The target is a thioredoxin domain-containing protein from a Betaproteobacteria bacterium, or possibly one domain of it. The site is mostly loop, bordered by helices, and the binder is an 83-residue helical miniprotein.

Target sequence: MSAALTPAQELTSMLKRAAARELVVVGFYTSHSCPWCVAVRREQLEPRLRSSDLPKVAIIEFDADSNVVFALPDGRRQTARQWAETLGFRLTPTLAALDRSAKPIVPPLVGYSSRDFYGAYLEEQIRRAQLYWQNLR

Starting binder: QHPSKKEKEELKNLFEELLKKVKGNKKLFKKLKDLPVYFDFLKHYKKLLKFMASEISKEEFEIIMQAYYGFKSQVEWTLKEMQ

At the start, the binder's fourth helix runs from target W36 past G111 to S113 and on to P104 through P107, while its third helix reaches target S113 and S114. All structures and all shifts in binding described here are computed predictions, unchecked by experiment.

Q: Binder D40 hydrogen-bonds to target S113 and touches S114. Binder Q66 rests on target W36 and G111 and hydrogen-bonds to the backbone of Y112 and S113. What does D40Y/Q66L do?

A: The variant is expected to be a weaker binder than the start, and it has no reliable docked position. Giving up both sets of hydrogen bonds may be the cost.

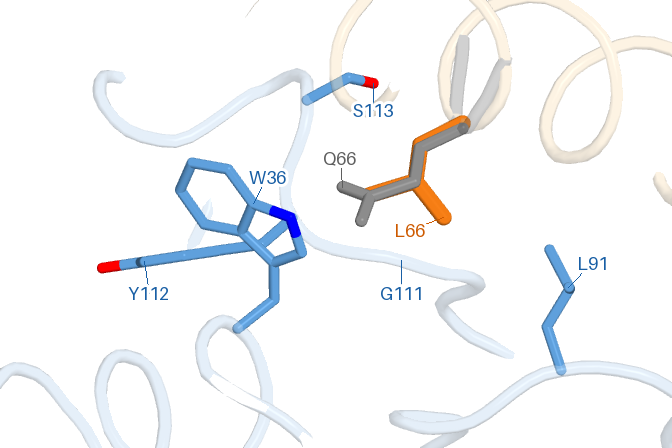
Q66L overlaid on the earlier pose near target W36 and G111 to S113, with the old side chain gray, the new one orange and the target blue. These views use one predicted model apiece and draw its polar contacts as dashes; the text goes by what most predictions agree on, which may be fewer bonds.

Q: Binder Q74 lies against target P107. What if it changes along with Q66, in Q66F/Q74N?

A: This is expected to be a much stronger binder and becomes the running best. F66 loses the backbone hydrogen bonds but packs against target W36, L91 and G111 to S113, while N74 stays on P107. A flat, nonpolar ring plausibly suits this patch, though the two swaps share the credit.

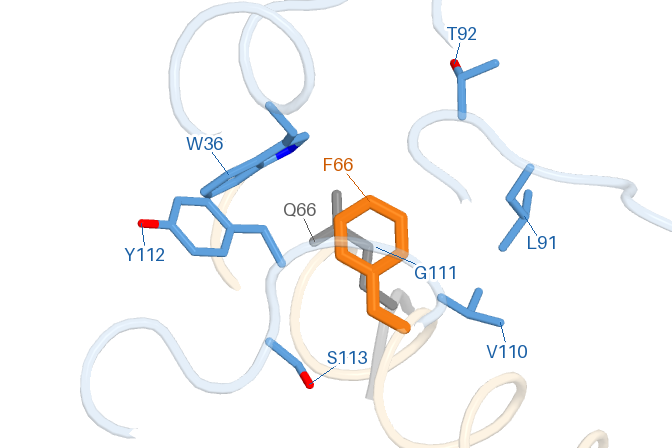
Q66F beside target W36, L91 and G111 to S113.

Q: Binder P36 touches target Y121, F66 sits between W36 and L91, and A67 grazes S113. How does P36R/F66Y/A67I fare?

A: A much weaker binder is expected, with no dependable placement. The added hydroxyl or the bulkier isoleucine could crowd the target loop, but losing the proline could also matter.

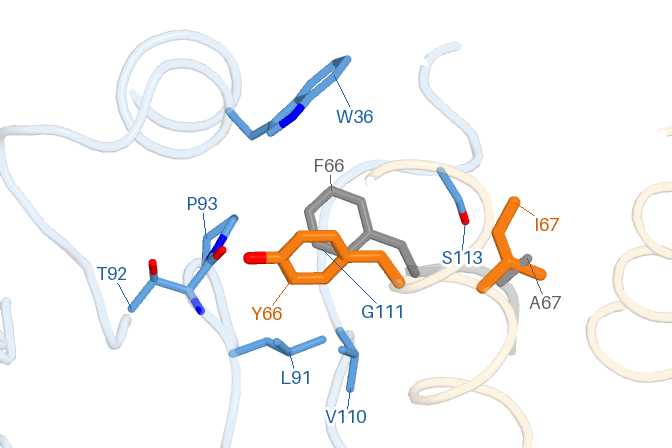
F66Y and A67I overlaid on the earlier pose near target W36, L91 and S113.

Q: Binder E9 and F29, in the first and second helices, make no lasting contact with the target. What comes of E9K/F29Y?

A: It is expected to be a far weaker binder, and its docking is uncertain. The contacts do not explain this; an effect on the binder's own fold is possible.

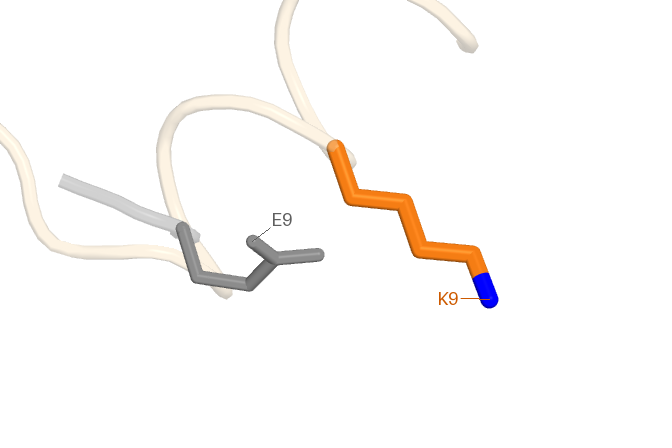
E9K overlaid on the earlier pose, with no target residue near enough to draw.

Q: Binder I63 and F66 both lie on target W36 and S113, and A67 just reaches S113. What about I63F/F66L/A67Y?

A: Expect a much weaker binder, with no trustworthy pose. Rings at 63 and 67 may be too large, and leucine may cover the patch less well than phenylalanine.

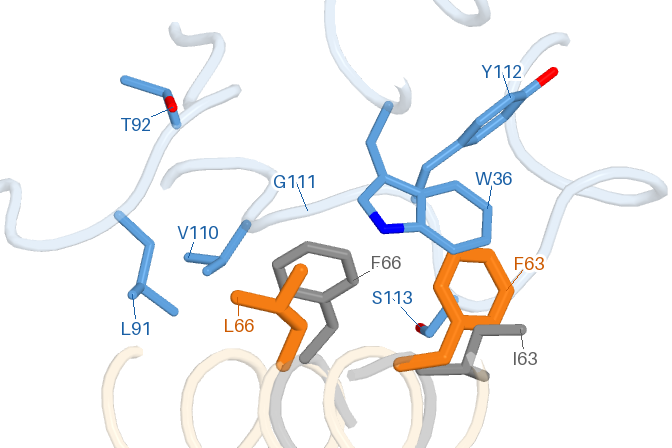
F66L and I63F overlaid on the earlier pose near target W36, L91 and S113.

Q: Binder D40 hydrogen-bonds to target S113, which A67 brushes. What follows from D40S/A67H?

A: The pair is expected to make a far weaker binder, and the model cannot place it firmly. Serine may fall short of S113, or histidine may crowd it.

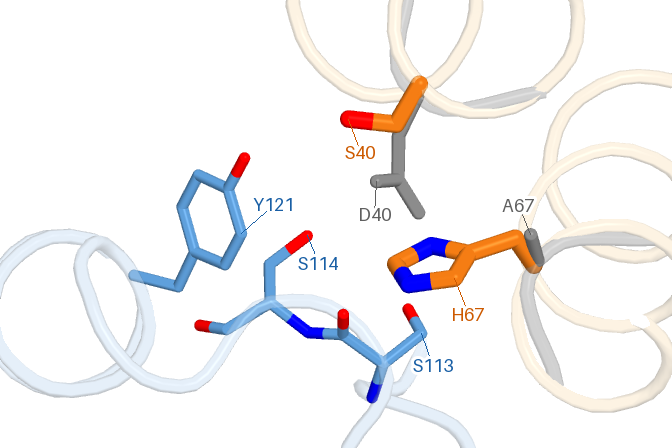
D40S and A67H overlaid on the earlier pose near target S113, S114 and Y121.

Q: Binder E59 touches target W36, N74 touches P107, and W77 spans P104 to P107. How does E59L/N74K/W77I compare?

A: It is expected to be a much weaker binder, without a settled pose. Isoleucine probably cannot match tryptophan's broad face on this proline-rich loop, though the other swaps may contribute.

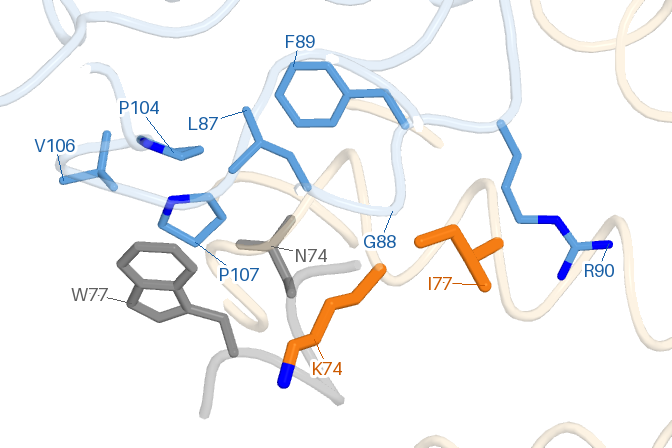
W77I and N74K overlaid on the earlier pose near target R90, P104, V106 and P107.

Q: Binder A67 skims target S113, and Y69 leans on target L91. What happens with A67Q/Y69N?

A: A far weaker binder is expected, and no convincing complex emerges. Asparagine offers leucine little nonpolar surface, and glutamine may need more room than position 67 has.

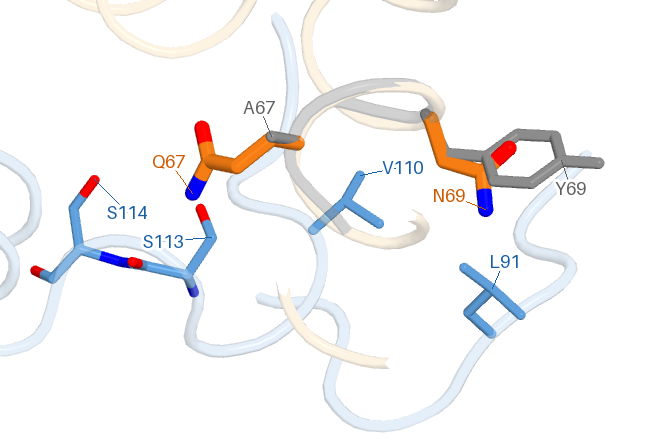
A67Q and Y69N overlaid on the earlier pose near target L91, V110 and S113.

Q: Binder F66 covers target W36, L91 and G111 to S113, and N74 meets P107. What does F66H/N74R bring?

A: This is expected to be a weaker binder, although it still docks. H66 keeps most of the packing and hydrogen-bonds to the backbone of target Y112, and R74 stays on P107. Binder W77 gains target P108, while Y69 loses L91. Histidine may preserve the flat shape yet be too polar to serve as well.

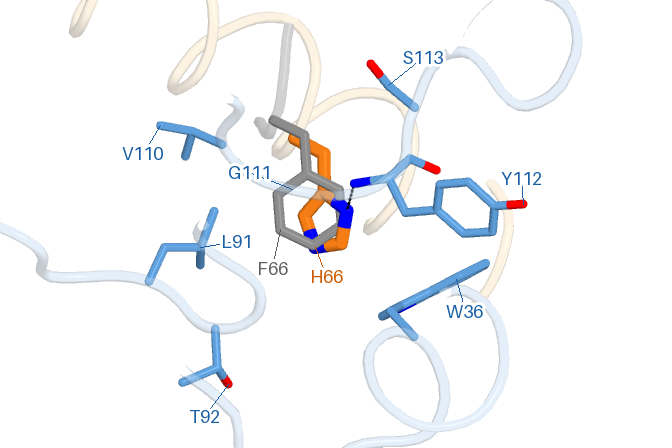
F66H beside target W36, L91 and G111 to S113.

Q: Binder I63 and F66 share target W36 and S113. Where does I63Y/F66N lead?

A: It leads to what is expected to be a much weaker binder, with an unreliable pose. Asparagine likely leaves the patch underfilled, and tyrosine may not fit at 63.

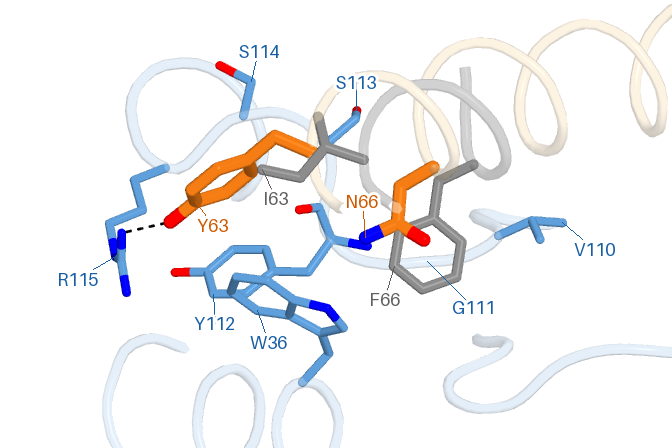
F66N and I63Y near target W36 and G111 to S114.

Q: Binder Y69 contacts target L91, and W77 lies along P104 to P107. What is the effect of Y69F/W77Y?

A: Although both positions stay aromatic, a far weaker binder is expected, with no secure placement. The larger ring system at 77, the hydroxyl at 69, or both may be needed.

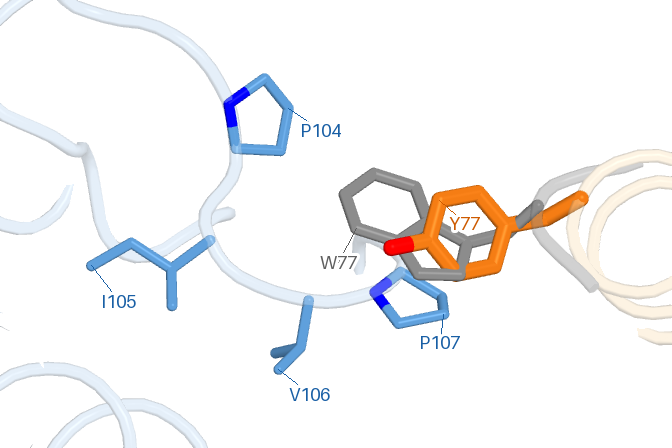
W77Y overlaid on the earlier pose along target P104 to P107.

Q: Binder A67 lightly meets target S113, as S73 does P108 and V110. How does A67V/S73A do?

A: It is expected to be an about equally strong binder, and is not kept. V67 still only grazes target S113 and A73 settles on P108, but binder P36 loses Y121 and D40 loses its hydrogen bond. Gains and losses may cancel.

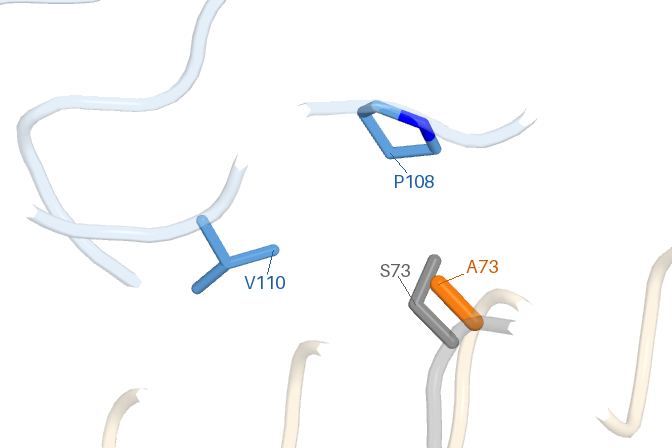
S73A beside target P108 and V110.

Q: Binder P36 rests on target Y121, while I63 and F66 rest on W36 and S113. What results from P36F/I63V/F66R?

A: The result is expected to be a much weaker binder, lacking a credible pose. A charged side chain on the largely nonpolar patch at 66 is a likely, though unisolated, cause.

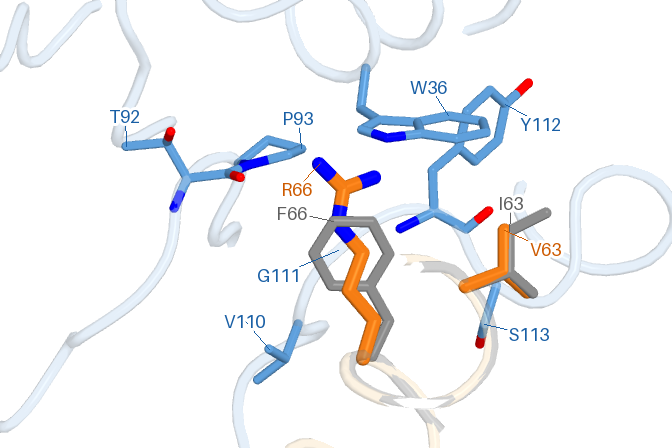
F66R and I63V overlaid on the earlier pose near target W36 and G111 to S113.

Q: Binder F66 packs by target W36 and L91, G70 is just within reach of V110, and N74 touches P107. What of F66M/G70A/N74E?

A: A far weaker binder is expected, and its position is unresolved. Flexible methionine may be a poor substitute for a ring, and even a methyl group at 70 could press on the loop.

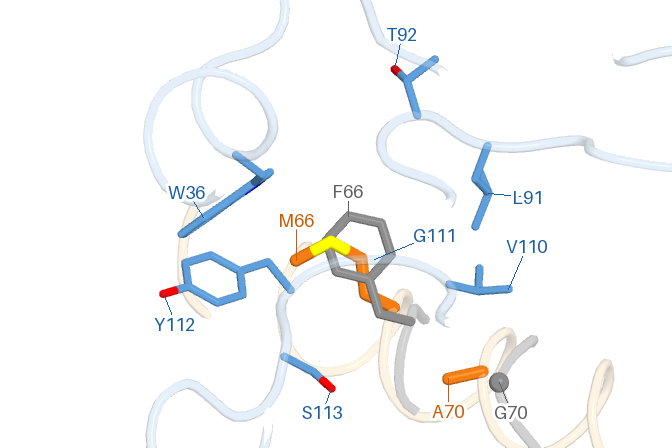
F66M and G70A near target W36, L91 and V110.

Q: Binder I63 touches target W36 and S113, and K72 has no regular partner. What does I63V/K72L change?

A: This is expected to be a stronger binder and is the new running best. V63 keeps the same partners, and L72 grazes target R90. That arginine now also packs against binder Y69 and forms a salt bridge with binder E76. Removing lysine's positive charge may let R90 approach, though neither swap is tested alone.

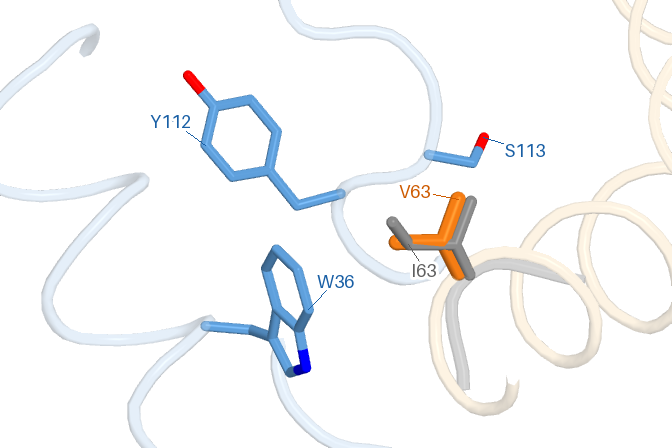
I63V beside target W36, Y112 and S113.

Q: Binder L14 makes no sustained target contact, and D40 hydrogen-bonds to target S113. How does L14K/D40K turn out?

A: It is expected to be about as strong a binder as the running best, which stays. K14 remains off the interface, and K40 hydrogen-bonds to target S114 instead. Binder S73 gains P108, while P36 loses Y121 and E59 loses W36. Position 40 apparently tolerates either charge when it can reach a serine.

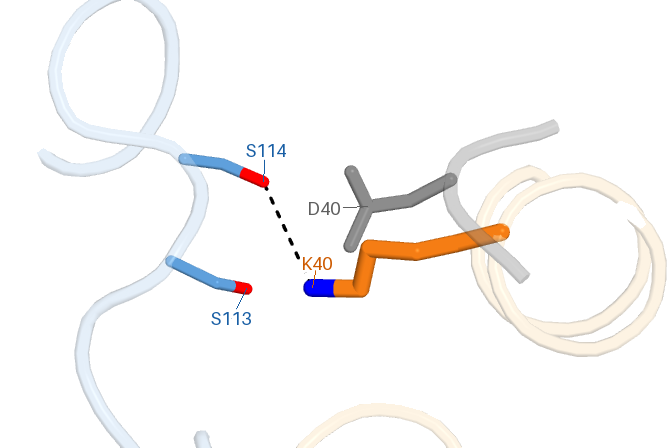
D40K beside target S113 and S114.

Q: Binder L14 and K21 have no steady target partners, and S73 brushes target P108 and V110. What does L14K/K21L/S73A give?

A: A stronger binder is expected, and it becomes the running best. A73 packs on target P108, a natural partner for a methyl group, while K14 and L21 stay off the interface. Since L14K and S73A each appeared in a trial with no net gain, K21L or the combination may matter, in a way the contacts do not reveal.

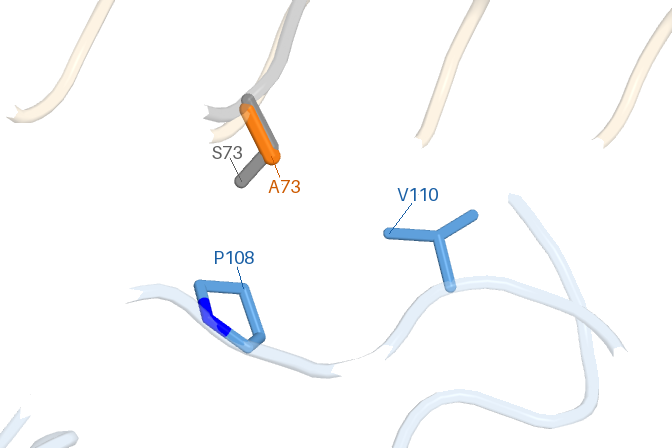
S73A next to target P108 and V110.

Q: Binder D40 bonds to target S113, and F66 lies on W36, L91 and G111 to S113. What happens with D40P/F66K?

A: It is expected to be a much weaker binder, with no well-defined docking. Proline loses the hydrogen bond and may distort the third helix, while lysine puts a charge where the ring was.

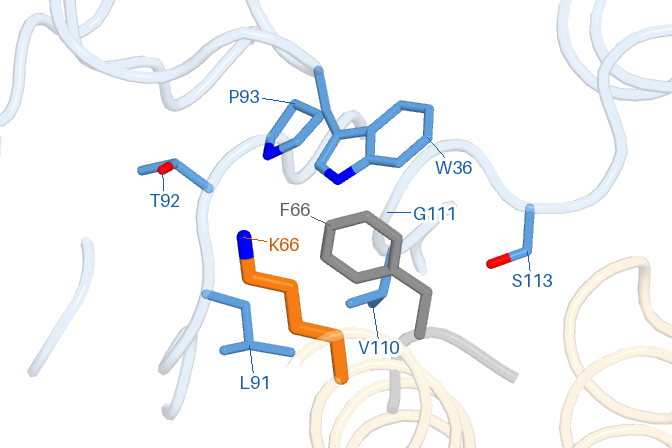
F66K overlaid on the earlier pose near target W36, L91 and S113.

The overall best carries L14K/K21L/I63V/Q66F/K72L/S73A/Q74N. It is expected to be a much stronger binder than the start, and its interface is modelled with confidence.

Final binder: QHPSKKEKEELKNKFEELLKLVKGNKKLFKKLKDLPVYFDFLKHYKKLLKFMASEISKEEFEVIMFAYYGFLANVEWTLKEMQ

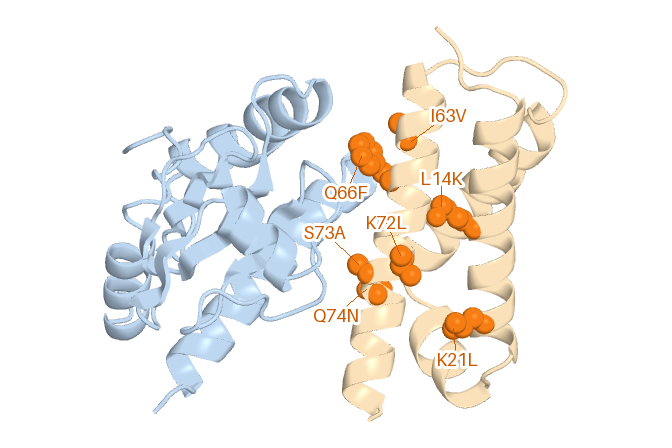
The final complex, with the target pale blue, the binder pale orange and the side chains changed from the start as orange spheres.

The predictions favor a binder whose fourth helix carries the interface. They favor phenylalanine at 66, against target W36, L91 and G111 to S113, and tryptophan at 77, along target P104 to P107. Binder E62 hydrogen-bonds to target W36, with a modest branched side chain such as V63 beside it. Binder Y69 covers target R90 and L91, E76 pairs with R90, and an uncharged L72 sits nearby. Compact A73 and N74 meet the target's prolines P108 and P107. From the third helix, P36 rests on target Y121, and position 40 seems to need a polar group that reaches S113 or S114.

The predictions disfavor replacing F66 or W77, rings at 63, anything larger than valine at 67, and proline at 40. These cautions all come from combined swaps, so individual blame is uncertain. Changes away from the interface also need care, since they too can sharply lower predicted binding.